# Side-chain preferences at a nanobody interface with barstar

A loop tryptophan is the most distinctive residue of the site examined here on barstar, the barnase inhibitor of *Deinococcus humi*. The site also includes helices bearing aromatic and acidic side chains. All structures and outcomes were computed, so statements about binding describe predicted interface quality, untested by experiment.

The target sequence was: MTARDKHLRFDLDARVMTTEKEFHSEIAGKMSFPSSYGGGMNALFDVLTDLAWFDFDSLEVNIQNSIFLLVDEPPELRRTLQEVLNDVSQYWSQPLELGEAWDHPAIEFKVTYAAYQLDLL

The starting nanobody sequence was: QVQLQESGGGLVQPGGSLRLSCAASGSTFRILRMGWYRQVPGKERELVATISGLGAADFADSARGRFTISRGNAKNTVYLQMNNLKPEDTAVYYCWSLTVSGGLEPTWGQGTQVTVSS

Structure prediction before any mutation:
């Protein structure tokens, strides 16, 4: 039996994601989003629930220095982002078994937040 | 909690065209995929077409090349353009959606009759 233990991890640095535009640019680059990606929370949800360009059994997005995440935006935008990411995790956590090409098993999609890191150099 | 409202069915001659529309409404939800199934009396519902949030479309073999599917700007509406209709396309067409709302649960519309008759 071949082990299916492909875990993907993406580290995003919130110090360069203090605005919504910066967030979309950084995640799109790090996770190789399609060139048609224009940003926005609905487009983010659509892309993260697709991910057909990756082959994985589990996936983690780690947001480093998270105290800076969207700090130059109204606070409700950070809550909206967290809700979108939670909805993505919920989507992947449930198997989709409709007999279609786009089915998938239950997959752990995890978003982690590290408040900040002491990198004073 | 999602409700689907369909429109556009009717009677058409062979070779004709119809456009079906479906709008999703309800409390907070996110739509993963919308589309259309159809049912001929005495048979199981069968896929006609679906479309994802990214615009990836899937078609049954019988629909490929004659039907197109699209989503509205808000992505809560789906349209099925049916061209070159044939008598075997006669069926009740059901709008269908898959949403994330605490669980992956499909929702069905009430169905609209499409009749292709000479």
């Amino acid at each position: 039996m071949t082990a299916r233990d492909k875990h993907l991890r993406f580290d995003l640095d919130a110090r360069v994601m203090t605005t919504e535009k910066e967030f979309h640019s950084e995640i799109a680059g790090k996770m190789s989003f399609p060139s048609s990606y224009g940003g926005g929370m609905n487009a983010l949800f659509d892309v993260l629930t697709d991910l057909a360009w990756f082959d994985f059994d589990s996936l983690e997005v780690n947001i480093q220095n998270s105290i800076f995440l969207l700090v130059d935006e109204p606070p409700e935008l950070r809550r909206t982002l967290q809700e979108v990411l939670n909805d993505v995790s919920q989507y992947w956590s449930q198997p989709l078994e409709l007999g279609e090409a786009w089915d998938h098993p239950a997959i752990e999609f995890k978003v982690t937040y590290a408040a900040y890191q002491l990198d004073l150099l | 909690q999602v409700q689907l409202q369909e429109s556009g069915g009717g009677l058409v001659q062979p070779g004709g065209s119809l456009r079906l529309s479906c709008a999703a409404s309800g409390s907070t939800f996110r739509i993963l995929r919308m589309g259309w199934y159809r049912q001929v009396p005495g048979k199981e519902r069968e896929l006609v077409a679906t479309i994802s949030g990214l615009g990836a479309a899937d078609f049954a073999d019988s629909a490929r090349g004659r039907f197109t599917i699209s989503r509205g700007n808000a992505k809560n509406t789906v349209y099925l353009q049916m061209n070159n209709l044939k008598p075997e396309d006669t069926a009740v067409y059901y709008c269908w959606s898959l949403t994330v709302s605490g669980g992956l649960e499909p929702t069905w519309g009430q169905g609209t009759q499409v009749t292709v008759s000479s």

Numbering is sequential along each chain and follows no antibody scheme. At the start, nanobody Arg33, Asp58 and Trp96 lay against the tryptophan, barstar Trp102. In CDR1, Arg30 formed a salt bridge with target Asp87, and Leu32 met target Phe45, Thr49 and Tyr91. CDR2 faced barstar Asp46 and Asp50, while CDR3 covered its Gln90, Tyr91 and Gln94. Each candidate was made from and compared with the reference, the best design so far.

## CDR2 at the acidic helix and the tryptophan loop

The first candidate, S52N in CDR2, scored above the starting design and became the reference. Serine had made no lasting contact, whereas asparagine formed a hydrogen bond with target Asp50. Its longer side chain probably brought a donor within reach of the carboxylate.

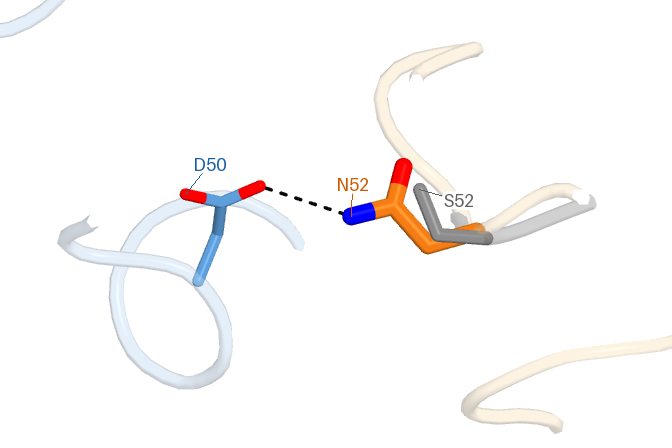
S52N beside barstar Asp50, with the old side chain in gray, the new one in orange and the target in blue. The close-ups each come from a single predicted structure, whose polar contacts are dashed; some don't hold up in repeat predictions, and the text doesn't count them.

D58E, also in CDR2, left computed binding about level and was not retained. Both acids rested against target Trp102, so the extra methylene apparently added little.

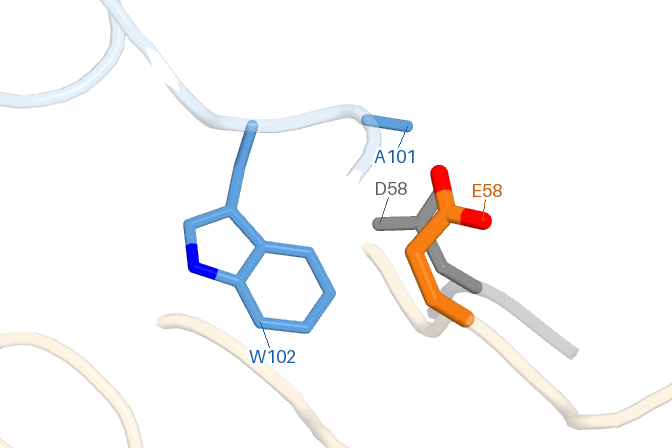
D58E with target Ala101 and Trp102.

## CDR3 and the neighbours of the tryptophan

With G103Y in CDR3, the modelled interface was essentially unchanged, and the reference stood. Glycine had grazed target Gln90 and Gln94, and tyrosine only brushed Gln94. The large ring seemed to find no surface to cover.

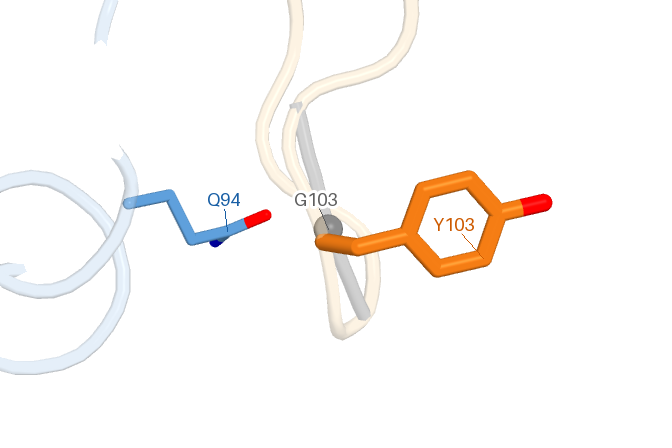
G103Y near target Gln94.

The CDR3 mutation V100L was far superior by the score and was carried forward. Valine had touched target Phe45 and Tyr91. Leucine kept both aromatic partners and also reached target Asp87 and Gln90. Being one carbon longer and branched farther from the backbone, it probably filled this space more completely while remaining nonpolar.

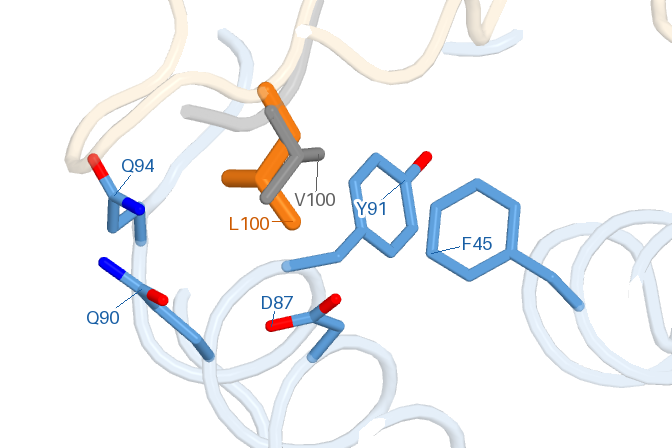
V100L among target Phe45, Asp87, Gln90 and Tyr91.

D58S in CDR2 scored on a par with the reference and was set aside. Serine only skimmed target Trp102, where aspartate had made fuller contact, which suggested that neither this contact nor the negative charge contributed much.

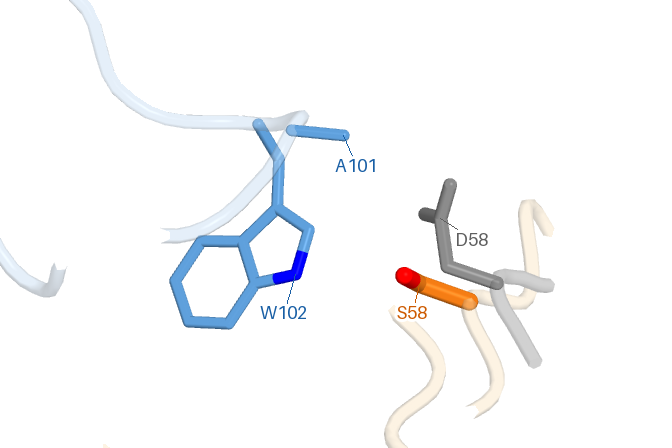
D58S with target Ala101 and Trp102.

Computed binding went down with L104K in CDR3. Lysine retained leucine's contacts with target Tyr91, Gln94 and Leu96, and hydrogen-bonded to target His104 and the backbone of Tyr91 and Gln94. Nanobody Arg30 gained a hydrogen bond to target Asn42 but lost its packing against Asp87. Nanobody Leu32 also left target Thr49, and the Gly102 backbone lost its bond to target Gln90. These losses, and perhaps the cost of partly burying a charge, appeared to outweigh the new bonds.

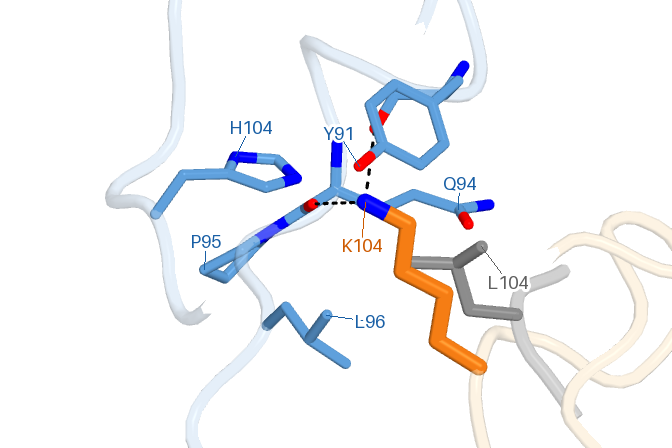
L104K among target Tyr91, Gln94, Leu96 and His104.

## CDR1 and the adjacent CDR2 turn

R33L in CDR1 scored far below the reference. Leucine still touched target Trp102, but it could not offer the cation–π attraction that arginine may have provided. The effects also spread: nanobody Asn52 lost its hydrogen bond to target Asp50, while Arg30 and Leu54 lost packing against target Asp87 and Trp53, respectively.

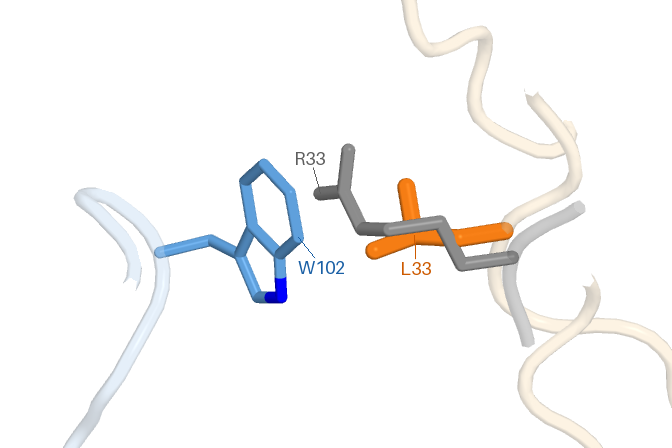
R33L beside target Trp102.

The CDR1 mutation I31L made no appreciable difference to the score and was not kept. Isoleucine had been only marginally in touch with target Phe45 and Asp46, and leucine had no persistent partner, so little seemed to be at stake.

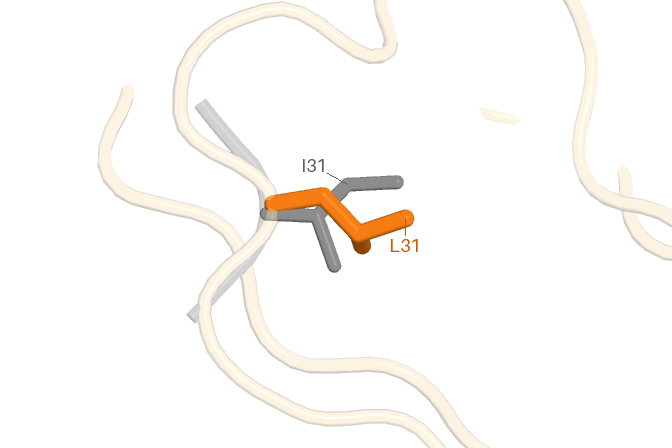
I31L, with no target residue close enough to be drawn.

The modelled interface deteriorated with G53N in CDR2. Asparagine lay against target Asp46 and hydrogen-bonded to it, whereas glycine had scarcely reached it. However, nanobody Arg30 lost packing against target Asp87, and Leu54 against target Trp53. A side chain here may have shifted the loop at a cost greater than the local gain.

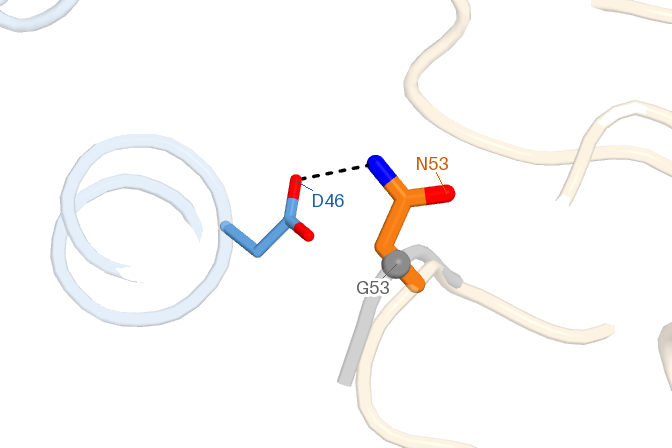
G53N beside target Asp46.

## The aromatic patch and its flanking residues

The candidate combining L98D and L100I in CDR3 was far inferior by the score. Nanobody Leu98 had rested on target Leu96, whereas aspartate only grazed target Leu96 and Leu98, a nonpolar surface ill suited to a charge. Isoleucine kept target Phe45 and Tyr91 but gave up Asp87 and Gln90, and nanobody Leu54 left target Trp53. Either mutation could have been responsible.

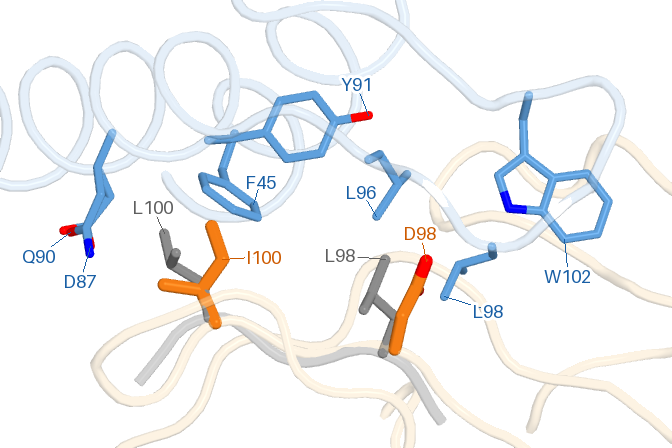
L98D and L100I with target Phe45, Tyr91, Leu96 and Leu98.

When R30S in CDR1 was paired with N52R in CDR2, computed binding went down sharply. Serine lost the salt bridge to target Asp87 and the contact with Phe45. The new arginine lacked asparagine's hydrogen bond to target Asp50, but formed a salt bridge with Asp46 and hydrogen bonds to its backbone and to Thr49. Nanobody Gly53 also bonded to target Asp46, while Leu54 exchanged target Val47, Asp50 and Trp53 for Ala43. The cost of the lost bridge could not be separated from that of this CDR2 rearrangement.

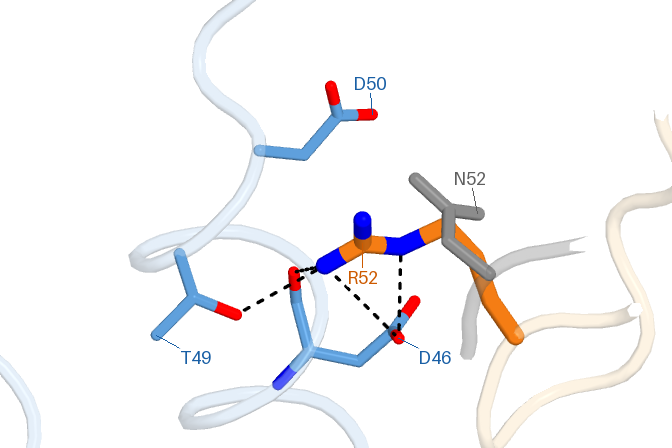
N52R with target Asp46, Thr49 and Asp50.

L100I together with L104T, both in CDR3, scored below the reference. Isoleucine again fell short of target Gln90. Threonine kept the backbone hydrogen bond to target Gln94 and added another, but lost leucine's packing against target Tyr91, Gln94 and Leu96. Nanobody Leu54 also left target Trp53. Reduced surface coverage was a plausible cause, although neither mutation was tested alone.

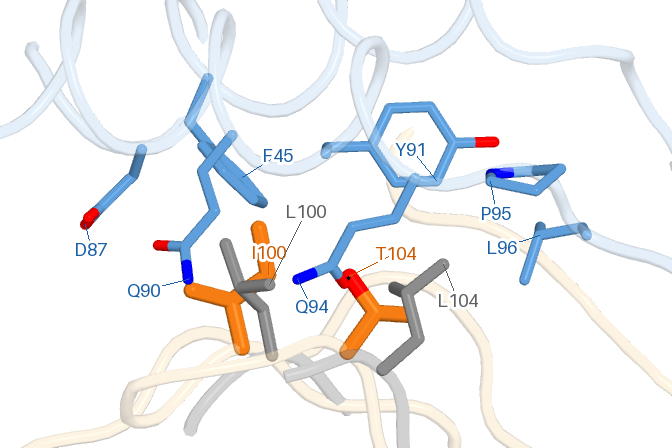
L100I and L104T with target Phe45, Gln90, Tyr91, Gln94 and Leu96.

R33Y in CDR1 proved inferior by the score. Tyrosine met target Trp102, as arginine had, yet framework Leu47 lost touch with that ring and nanobody Leu54 with target Trp53. As with leucine at this position, contact alone seemed insufficient, consistent with a role for arginine's charge or reach.

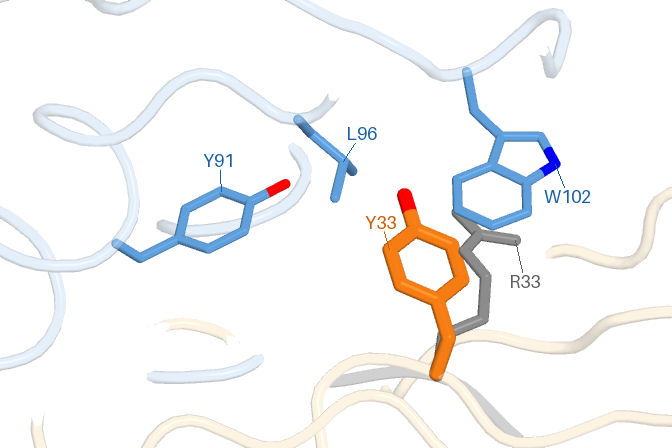
R33Y with target Tyr91, Leu96 and Trp102.

With L100R in CDR3, the modelled interface deteriorated greatly. Arginine touched target Gln90 and Tyr91 and hydrogen-bonded to the former, but abandoned Phe45 and Asp87. The backbone bond from nanobody Gly102 to target Gln90 also disappeared. A long, charged side chain apparently could not reproduce leucine's fit.

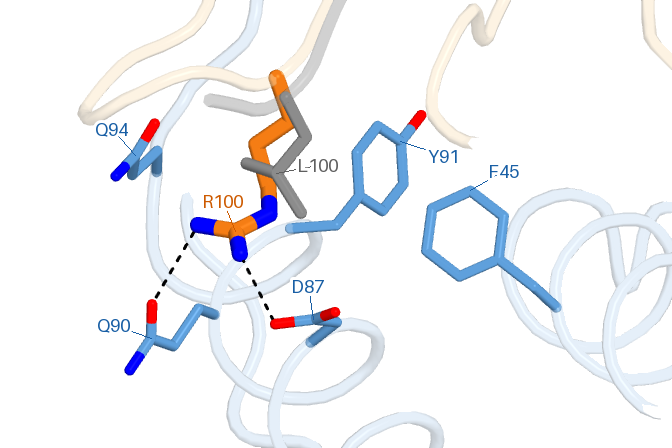
L100R among target Phe45, Asp87, Gln90 and Tyr91.

L100E, the opposite charge at the same position, scored far below the reference. Of leucine's packing partners, glutamate kept only target Phe45, and it sat close to Asp87, where repulsion was likely. Nanobody Arg30 lost packing against that aspartate, and Gly102 lost its bond to target Gln90. New contacts from Arg30 to target Asn42 and from framework Tyr37 to target Glu100 evidently did not compensate.

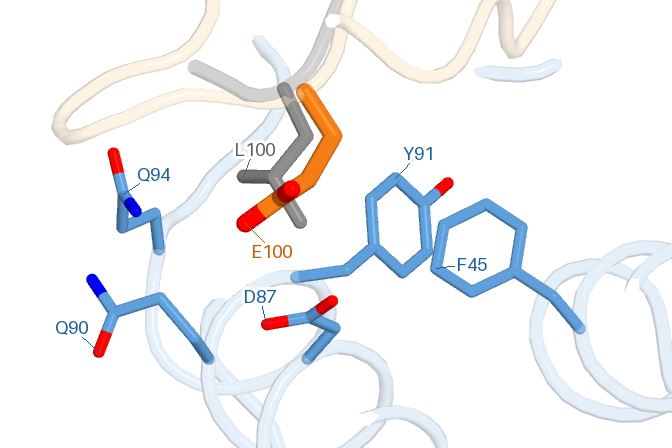
L100E among target Phe45, Asp87, Gln90 and Tyr91.

## The loop rim and the helical face

Computed binding went up with T28G in CDR1 and P106Q in CDR3, and this candidate became the reference. Position 28 had no stable contact before or after. Glutamine, unlike proline, reached target Leu98, and the backbone of nanobody Gly102 gained a hydrogen bond to target Gln94. Removing proline may have let CDR3 settle closer, but an indirect contribution from T28G could not be excluded.

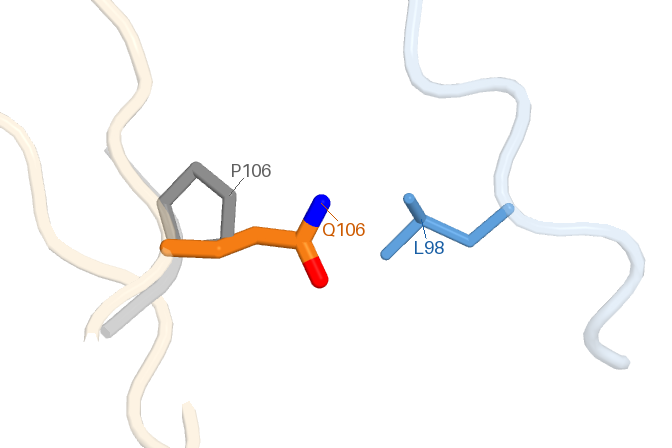
P106Q beside target Leu98.

N52H in CDR2, combined with Q106W in CDR3, was inferior by the score. Histidine lay against target Asp46 and Asp50 without asparagine's hydrogen bond to the latter, while tryptophan simply preserved the contact with target Leu98. The missing bond was a possible cause, as was the added bulk at either position.

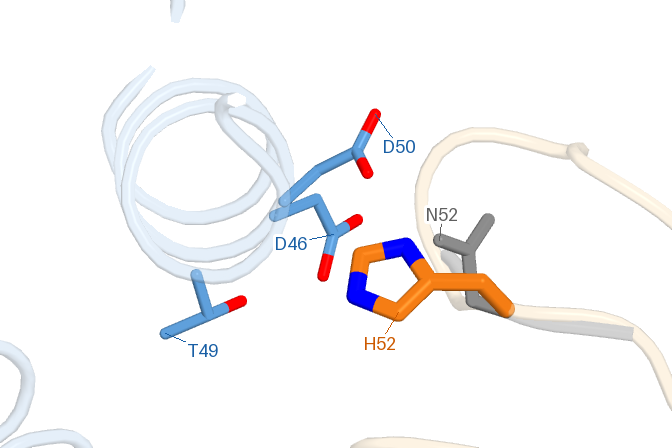
N52H with target Asp46, Thr49 and Asp50.

L32P in CDR1 scored about level with the reference and was not adopted. Proline maintained contact with target Phe45 and Tyr91 but not Thr49, and framework Tyr37 lost a hydrogen bond to target Glu100. The contacts did not explain why these losses were tolerated.

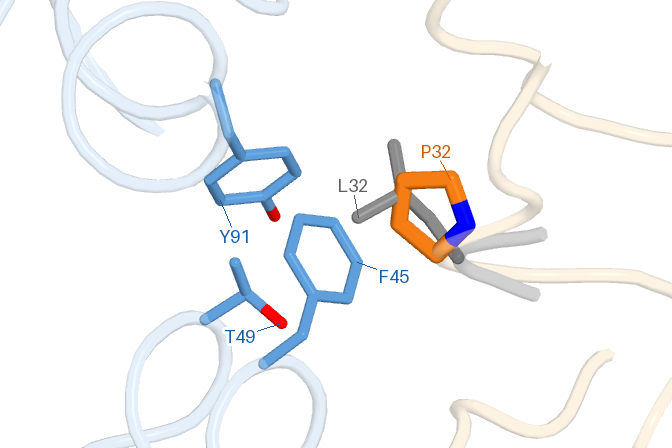
L32P with target Phe45, Thr49 and Tyr91.

## The interface as a whole

The best design carried T28G, S52N, V100L and P106Q. It scored far above the starting nanobody, and its interface was predicted with confidence.

Its sequence was: QVQLQESGGGLVQPGGSLRLSCAASGSGFRILRMGWYRQVPGKERELVATINGLGAADFADSARGRFTISRGNAKNTVYLQMNNLKPEDTAVYYCWSLTLSGGLEQTWGQGTQVTVSS

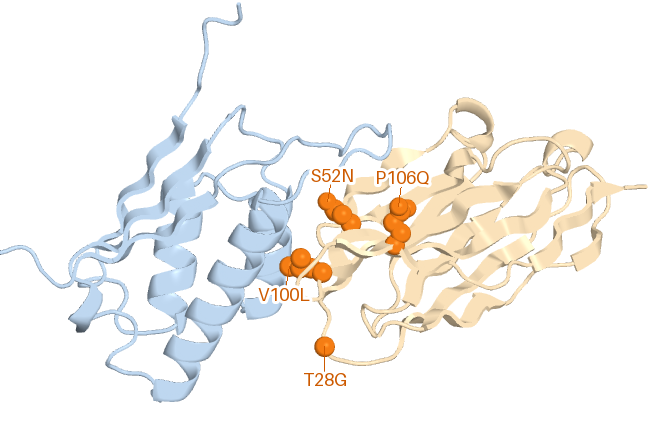
The final complex, with barstar in pale blue, the nanobody in pale orange and the side chains that differ from the start as orange spheres.

The predictions favored nonpolar cover for barstar Phe45 and Tyr91, most clearly from leucine at nanobody position 100. Leucines at nanobody positions 104 and 98 extended this cover toward target Gln94 and Leu96, and the CDR3 backbone hydrogen-bonded to target Gln90 and Gln94. Beside target Trp102, arginine was preferred at nanobody position 33. The best model also met target Asp50 with the small donor Asn52 and target Asp87 with Arg30, although that arginine's contribution was never isolated. Nanobody Gly28 and Gln106 were favored as a pair, and positions 31, 32, 58 and 103 tolerated the mutations tried without benefit.

The predictions disfavored either charge at nanobody position 100, lysine at 104, leucine or tyrosine at 33, and asparagine in place of Gly53. Several of these mutations added hydrogen bonds and still scored lower. On this surface, the models favored new polar contacts that left the surrounding packing intact.